# Side-chain recognition in a nanobody against methylglyoxal synthase

The target was bacterial methylglyoxal synthase.

Target sequence: MKILIVTHDEVKPWQVKKLRRLFEPEEIKAVFSSSSSGVSTDIIEDQILQGGAVAFTHPDKDWLGVAVAVLNTAMSGKGMVLAFSGKKIIKITNGVISKH

Starting nanobody, numbered sequentially along the chain: QVQLVESGGGSVQAGGSLRLSCAASGYISSILQMGWFRQAPGKEREGVAALVTSNGRPYYADSVKGRFTVSLDNAKNTVYLQMNSLKPEDTALYYCAALALDRGPDGGEELHYYWGQGTQVTVSA

Predicted starting complex, target first:
Amino acid sequence: MKILIVTHDEVKPWQVKKLRRLFEPEEIKAVFSSSSSGVSTDIIEDQILQGGAVAFTHPDKDWLGVAVAVLNTAMSGKGMVLAFSGKKIIKITNGVISKH
Amino acid sequence: QVQLVESGGGSVQAGGSLRLSCAASGYISSILQMGWFRQAPGKEREGVAALVTSNGRPYYADSVKGRFTVSLDNAKNTVYLQMNSLKPEDTALYYCAALALDRGPDGGEELHYYWGQGTQVTVSA
Repeated sequence: MKILIVTHDEVKPWQVKKLRRLFEPEEIKAVFSSSSSGVSTDIIEDQILQGGAVAFTHPDKDWLGVAVAVLNTAMSGKGMVLAFSGKKIIKITNGVISKH
Repeated sequence: QVQLVESGGGSVQAGGSLRLSCAASGYISSILQMGWFRQAPGKEREGVAALVTSNGRPYYADSVKGRFTVSLDNAKNTVYLQMNSLKPEDTALYYCAALALDRGPDGGEELHYYWGQGTQVTVSA
């Protein structure tokens, strides 16, 4: 599975390490979310529809992006949404929330 | 807290139409998206149609595109599902669902799904 990190600042090494440990992804990439326009919802949609994951480092600053990502997992049955909450990762798929 | 009340289910013949309604009440300002899921006997619950409440953008499962339309009446806080050209495989229990930001146990905001009771749609051949 491929992971796309949506972040507002530099992705921290521990975040990458935790994602690698928990999910053993094929690839990790990052995109920046601007405070004025967020992140393109098309980028989020494409990642989910390809069966990848979208990981939000600051879900509280990207609620529209989170909502779009969750909707696309539910409508397609593909992909997953990850959200950092302190040192934990919240996984959201198809209306089910789990912590890791 | 958010409460969801569905209505409009029933039985129709293939090719028919139904309109489902889901009225939201309670802490509705926290709702980010509303939509519809369905579950047929022996199958997993699946998404059908939903929209993002801030901009009204709709999303559809491939199996219903072109036949179903989701819409929102902001004044009534009610989401609708217009189902046209119904097929027997659309037979399921249809749930209204809302994704909302609620106050968590630590006082912070957390994402929560709220679900209606479900309304049965039966499509006969």

All structures and all changes in binding described here came from computation, not from measurement.

## Step 1: L51F, Y59F and Y113R

After L51F, Y59F and Y113R, predicted binding deteriorated sharply relative to the starting design, which remained the parent. In the parent, Y59 of CDR2 hydrogen-bonded to target E45 and lay against target V68, L71 and N72, while L51 only grazed target L71. In CDR3, Y113 rested on target V70 and G95. The variant could not be placed reliably, so the loss could not be traced to any one change.

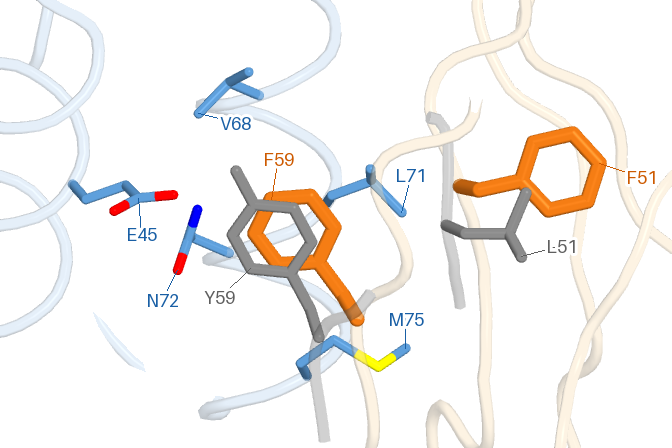
The binder's Y59F and L51F changes near target E45, V68, L71, N72 and M75, with old side chains gray, new ones orange and target residues blue. Throughout, dashed lines are the polar contacts of just the one model drawn; a bond that most other predictions lack is treated as absent in the text.

## Step 2: R57A

Relative to the parent, R57A did not appreciably alter the predicted association, and it was not kept. The CDR2 arginine had formed a salt bridge with target E45 and a hydrogen bond to target T41, whereas alanine made no lasting contact. These polar interactions apparently contributed little net energy, as often happens when water competes for the same groups.

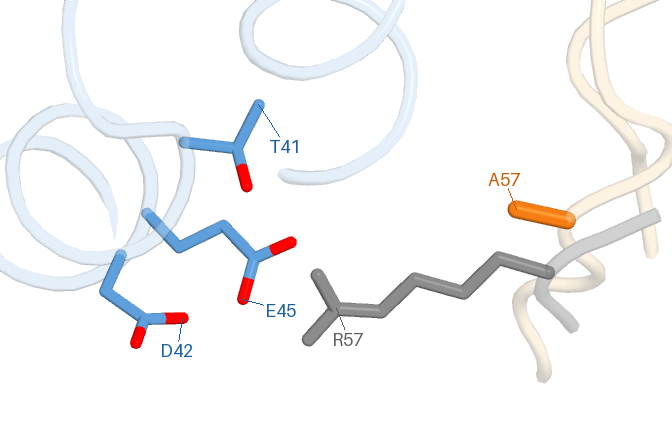
R57A in the binder, beside target T41, D42 and E45.

## Step 3: A50I and Y59F

The variant with A50I and Y59F was predicted to bind far more loosely than the parent and was set aside. The small CDR2 residue A50 had sat against target L71, which the binder's Y59 also touched. A branched isoleucine may have crowded that spot, but no dependable complex emerged, and its effect was not separated from that of the phenylalanine.

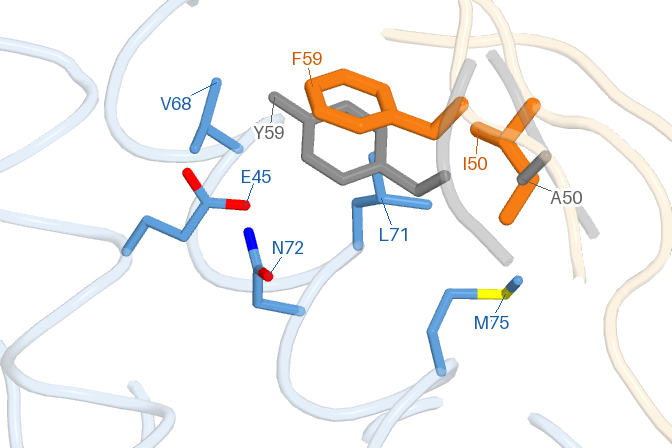
The binder's Y59F and A50I changes, with target E45, V68, L71, N72 and M75.

## Step 4: V52E and Y59R

Together, V52E and Y59R were predicted to be highly detrimental to binding, and the parent stood. V52 in CDR2 had lain at the edge of contact with target L64, V68 and L71, and Y59 had covered part of the same helical surface. Both changes brought charge to a largely nonpolar patch. The cost of stripping water from those charges was a plausible explanation, although the variant had no reliable pose to confirm it.

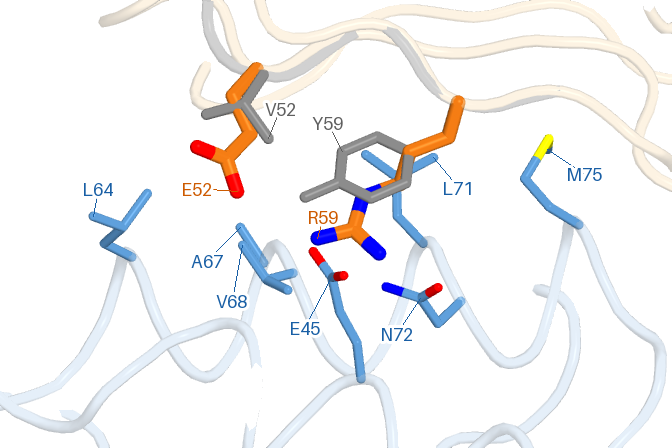
Y59R and V52E laid onto the parent's pose, near target E45, L64, V68 and L71.

## Step 5: L111V

L111V greatly reduced the computed affinity and was discarded. The CDR3 leucine had reached both V66 on a target helix and I92 on a target strand. With valine, the binder's position on the target became uncertain. Because this was the only change, it suggested that a shorter side chain, branched close to the backbone, could not span that hydrophobic site.

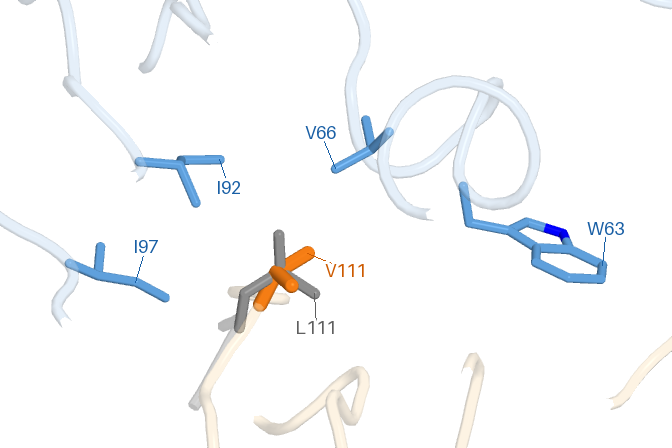
L111V in the binder, with target W63, V66, I92 and I97.

## Step 6: L51F, R57G and L111Y

Modelled binding fell steeply after L51F, R57G and L111Y, and none was retained. The changes enlarged the binder's marginal contact with target L71, removed its salt bridge to target E45 and put a ring where leucine had met target V66 and I92. No trustworthy pose showed which mattered. Step 2 argued against the lost salt bridge alone, though glycine could also have loosened the CDR2 backbone.

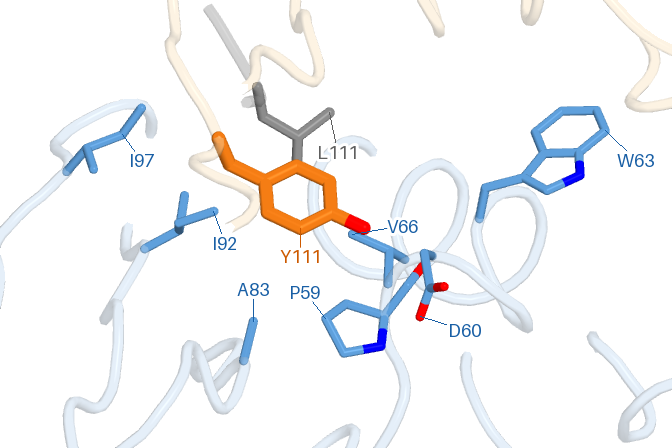
The binder's L111Y change among target P59, W63, V66, I92 and I97.

## Step 7: Y59W, L101M and E109W

Y59W, L101M and E109W left the predicted association about as strong as before, so the parent was unchanged. W59 gave up the hydrogen bond to target E45 but kept the tyrosine's other contacts and reached target M75.

The two CDR3 positions had previously made no persistent contact. Now M101 touched target P59, D60 and W63, while W109 lay against target P59 and D60 and hydrogen-bonded to target D60 and, through backbone, S85. The contacts did not explain why this broader interface brought no predicted gain.

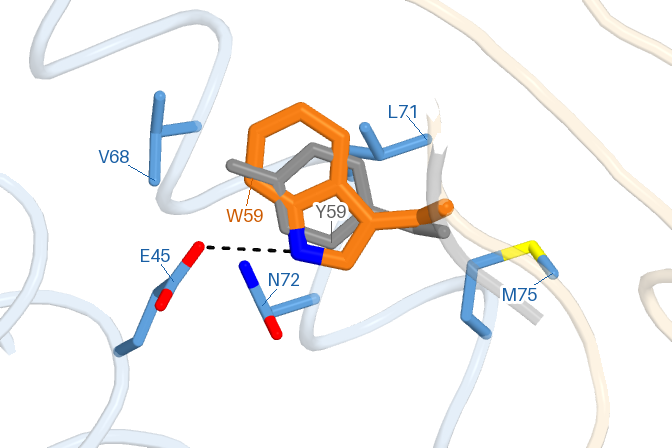
Y59W in the binder, beside target E45, V68, L71, N72 and M75.

## Step 8: L111Y

On its own, L111Y was predicted to bind far more tightly, and this variant became the parent. Tyrosine preserved the leucine's contacts with target V66 and I92, extended to target P59 and hydrogen-bonded to that proline's backbone. In the binder's framework, F37 gained contact with target N94, and W115 with target G95.

The site seemed to reward a long hydrophobic side chain with a polar tip, consistent with the poor result for valine. The loss in step 6 therefore probably arose from the accompanying changes or from the combination.

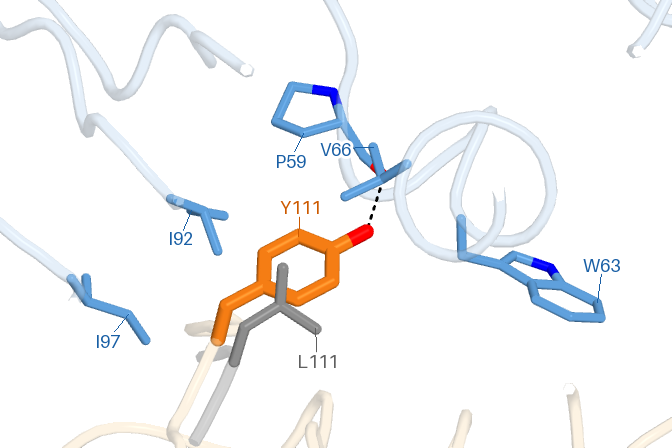
L111Y in the binder, with target P59, W63, V66, I92 and I97.

## Step 9: L32Q and N55K

L32Q with N55K was predicted to harm binding severely and was not adopted. L32 in CDR1 had rested against target W63, and N55 in CDR2 had only brushed target L64. An amide is a poorer hydrophobic partner for tryptophan than leucine is, and lysine added charge beside a nonpolar residue. Either could have contributed, since the variant gave no reliable complex to inspect.

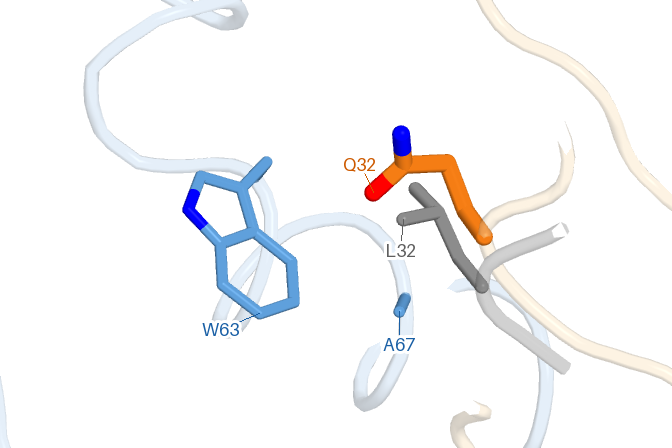
The binder's L32Q change near target W63 and A67.

## Step 10: Q33V and L99V

The Q33V and L99V variant had much lower computed affinity, and the parent was kept. Q33 in CDR1 had contacted target L71, and L99 in CDR3 had met target V70 in the starting complex. Valine branches near the backbone and reaches less far than either residue, so it may have fitted poorly against this helix. Without a credible pose, the two effects could not be distinguished.

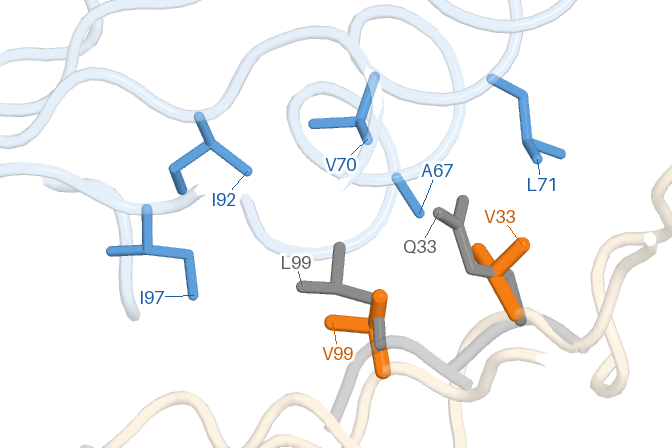
Q33V and L99V laid onto the parent's pose, near target A67, V70 and L71.

## Step 11: V52L and Y59F

Predicted binding improved after V52L and Y59F, and both passed into the new parent. Where valine had hardly reached the target helix, L52 settled against target A67 and L71. F59 lost the hydrogen bond to target E45, kept target L71 and traded contact with target N72 for M75. The binder's F37 lost a contact with target G95.

Fuller nonpolar packing apparently outweighed the lost hydrogen bond, although neither change could be credited alone. The result also made Y59F an unlikely sole cause of the losses in steps 1 and 3.

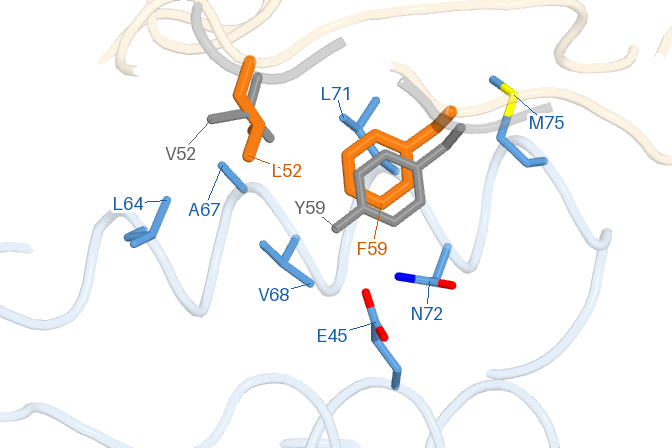
The binder's Y59F and V52L changes, with target E45, A67, L71, N72 and M75.

## Step 12: R57Y, F59T and Y111D

R57Y, F59T and Y111D greatly weakened the modelled association and were dropped. They removed the binder's salt bridge to target E45, its ring against target L71 and M75, and its ring against target P59, V66 and I92. The variant could not be positioned with confidence. Replacing two aromatics with small polar residues, one of them charged, probably left both hydrophobic patches poorly covered.

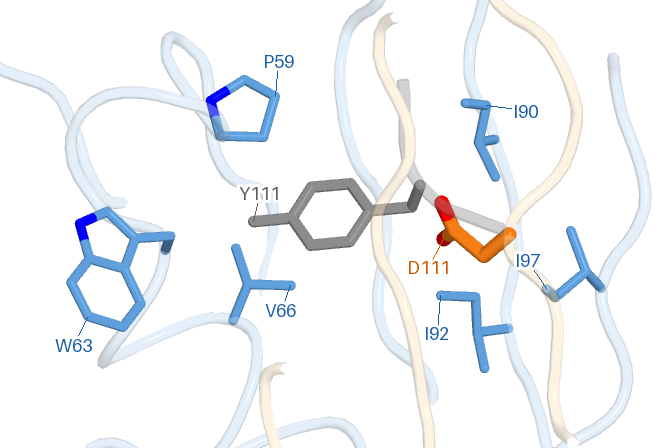
Y111D in the binder, among target P59, W63, V66, I92 and I97.

## Step 13: Y113R

Y113R alone was predicted to bind far more loosely, so tyrosine stayed. The parent's ring had lain against target G95 and I97. Arginine still touched target I97 and hydrogen-bonded to the backbone of target G95, but other contacts disappeared: binder F37 with target N94, binder Y111 with target I92, and binder W115 with target G95. The flat ring apparently helped seat this whole region, and a new hydrogen bond did not compensate for its removal.

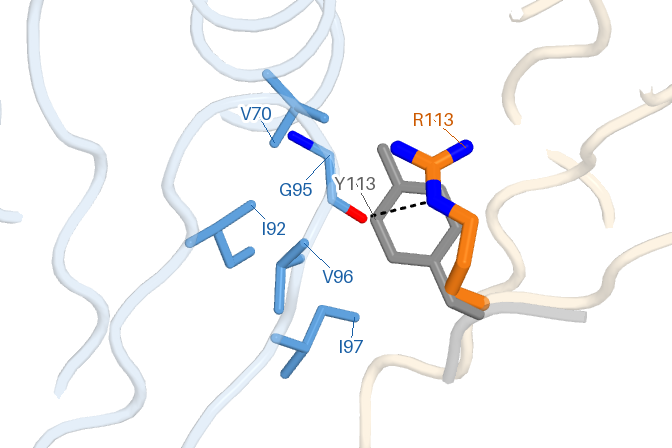
Y113R in the binder, beside target V70, I92, G95 and I97.

## Step 14: Q33A, E109F and E110D

Q33A, E109F and E110D were together predicted to benefit binding, and all were carried forward. A33 maintained the contact with target L71 using only a methyl group. In CDR3, E109 had sat close to the like-charged target D60, whereas F109 lay against target P59, D60 and S85. D110 formed a salt bridge with target K99, where glutamate had found no stable partner.

Elsewhere, binder F37 regained target G95, framework R45 hydrogen-bonded to that glycine's backbone, and binder L99 reached target A67. Relief of repulsion and better charge pairing were reasonable explanations, but no change was isolated, and a ring at position 109 had accompanied no net gain in step 7.

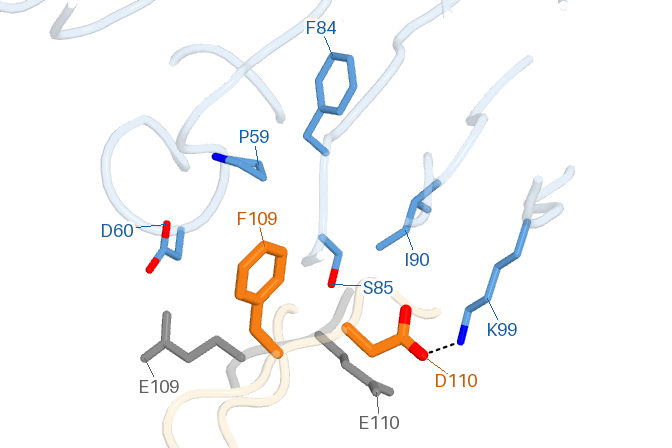
The binder's E109F and E110D changes, with target P59, D60, S85 and K99.

## Step 15: A50S, L52I and Y113F

A50S, L52I and Y113F lowered the computed affinity and were not kept. S50 brought a hydroxyl against target L71 and M75, while I52 touched target L64 in place of A67 and L71. F113 retained target G95 and I97 and added V70 and I92.

Binder R57 gained a hydrogen bond to target T41, but binder R45 lost its bond to target G95, and binder F59 lost target M75. A poorer fit around target L71 may have outweighed the new contacts, though the individual effects remained unresolved.

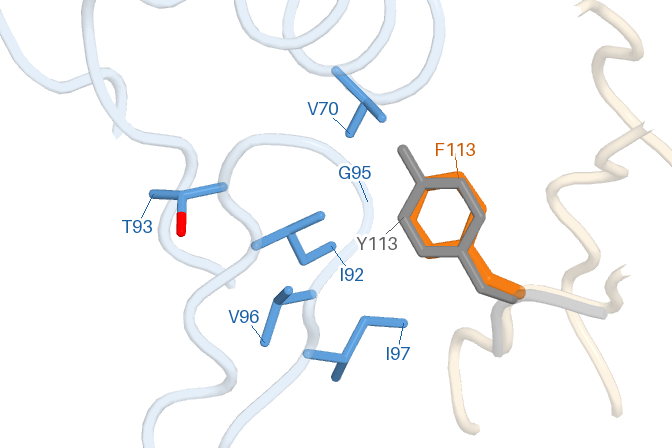
Y113F in the binder, near target V70, I92, G95 and I97.

## Step 16: F59M

Predicted binding deteriorated greatly after F59M, and the parent stood. In this parent, phenylalanine had covered target L71, N72 and M75, whereas methionine reached only target V68 and L71. Hydrophobicity alone was apparently insufficient. Tyrosine, tryptophan and phenylalanine had each been accommodated here, which pointed to a preference for a broad, rigid ring.

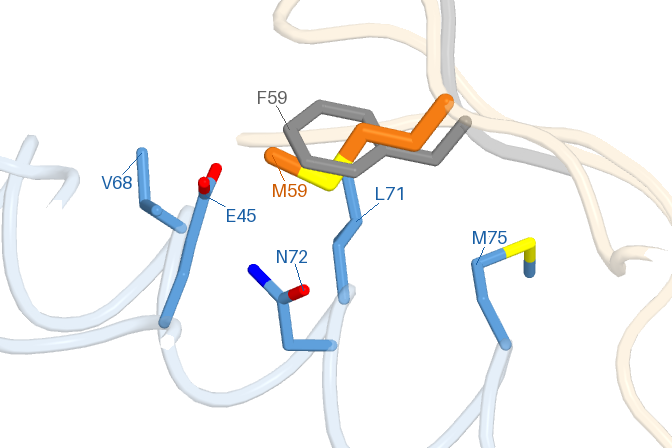
F59M in the binder, with target V68, L71, N72 and M75.

## Step 17: L51M

L51M made no appreciable difference to the predicted association and was not adopted. Leucine had only skimmed target L71, and methionine made no sustained contact. This position seemed to contribute little directly. It was not necessarily free to vary, however, since both variants carrying the bulkier L51F had fared badly, albeit alongside other changes.

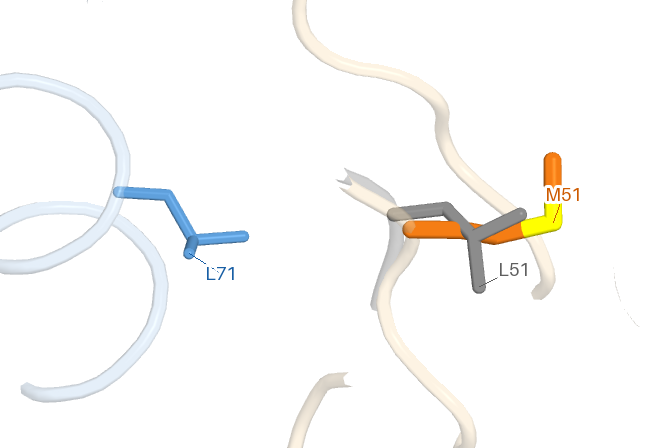
L51M in the binder, near target L71.

## Step 18: S54D and L99G

The variant with S54D and L99G was predicted to bind much more weakly and was rejected. D54 in CDR2 still touched target W63, as serine had, but G99 lost the leucine's contacts with target A67 and V70. Binder Y111 now reached target V70, while binder F59 lost target M75, binder F109 lost target S85, and binder R103 lost its hydrogen bond to the backbone of target D60.

Removing the leucine probably left a gap and made CDR3 more flexible, although the new charge beside target W63 could also have contributed.

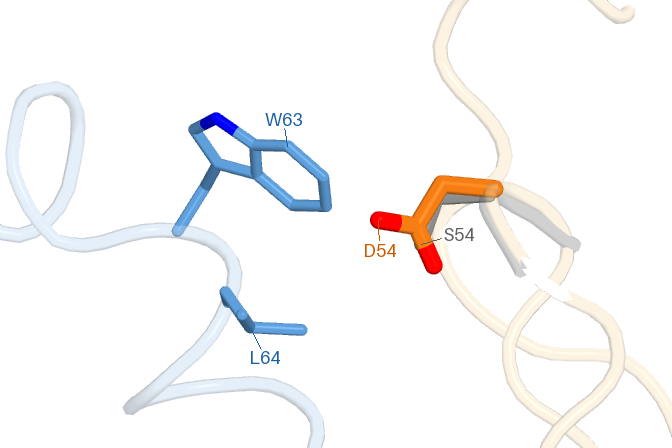
The binder's S54D change beside target W63 and L64.

## The final design

The best design was the parent established in step 14, carrying Q33A, V52L, Y59F, E109F, E110D and L111Y. It was predicted to bind far better than the starting nanobody, and its interface was modelled with confidence.

Final sequence: QVQLVESGGGSVQAGGSLRLSCAASGYISSILAMGWFRQAPGKEREGVAALLTSNGRPFYADSVKGRFTVSLDNAKNTVYLQMNSLKPEDTALYYCAALALDRGPDGGFDYHYYWGQGTQVTVSA

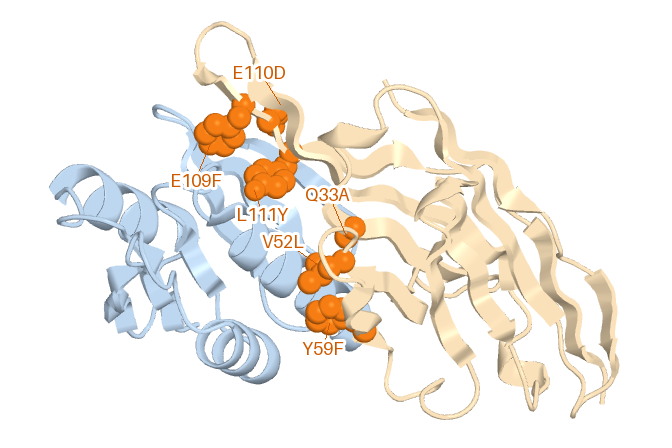
The whole final complex, with the target pale blue, the binder pale orange and side chains that differ from the start shown as orange spheres.

## What the target wanted from a binder

The predictions favored close, mostly nonpolar coverage of the target helix running from W63 to M75. Binder A33, A50, L52 and F59 surrounded target L71, while binder L99 covered target A67 and V70, and binder L32 met target W63. Position 59 called for an aromatic ring but did not need a hydroxyl. Alanine at 33 and 50 and leucine at 32, 52 and 99 were the favored choices, although their alternatives were tried only in combinations.

On the adjoining strands and loops, the predictions favored two CDR3 rings. Binder Y111, the clearest single gain, spanned target P59, V66 and I92 and bonded to the proline's backbone. Binder Y113 covered target G95 and I97, supported by framework F37, R45 and W115 around the glycine. Nearby, the best design placed neutral F109 beside target D60 and acidic D110 opposite target K99, whereas the salt bridge from binder R57 appeared dispensable.

The predictions argued against shortening the side chains at binder positions 99 and 111, exchanging the rings at 59 and 113 for flexible chains, and bringing charge onto the hydrophobic patches. Extra contacts were no guarantee of a predicted gain, and the favored side chains were those that fitted the surface while leaving their neighbors seated.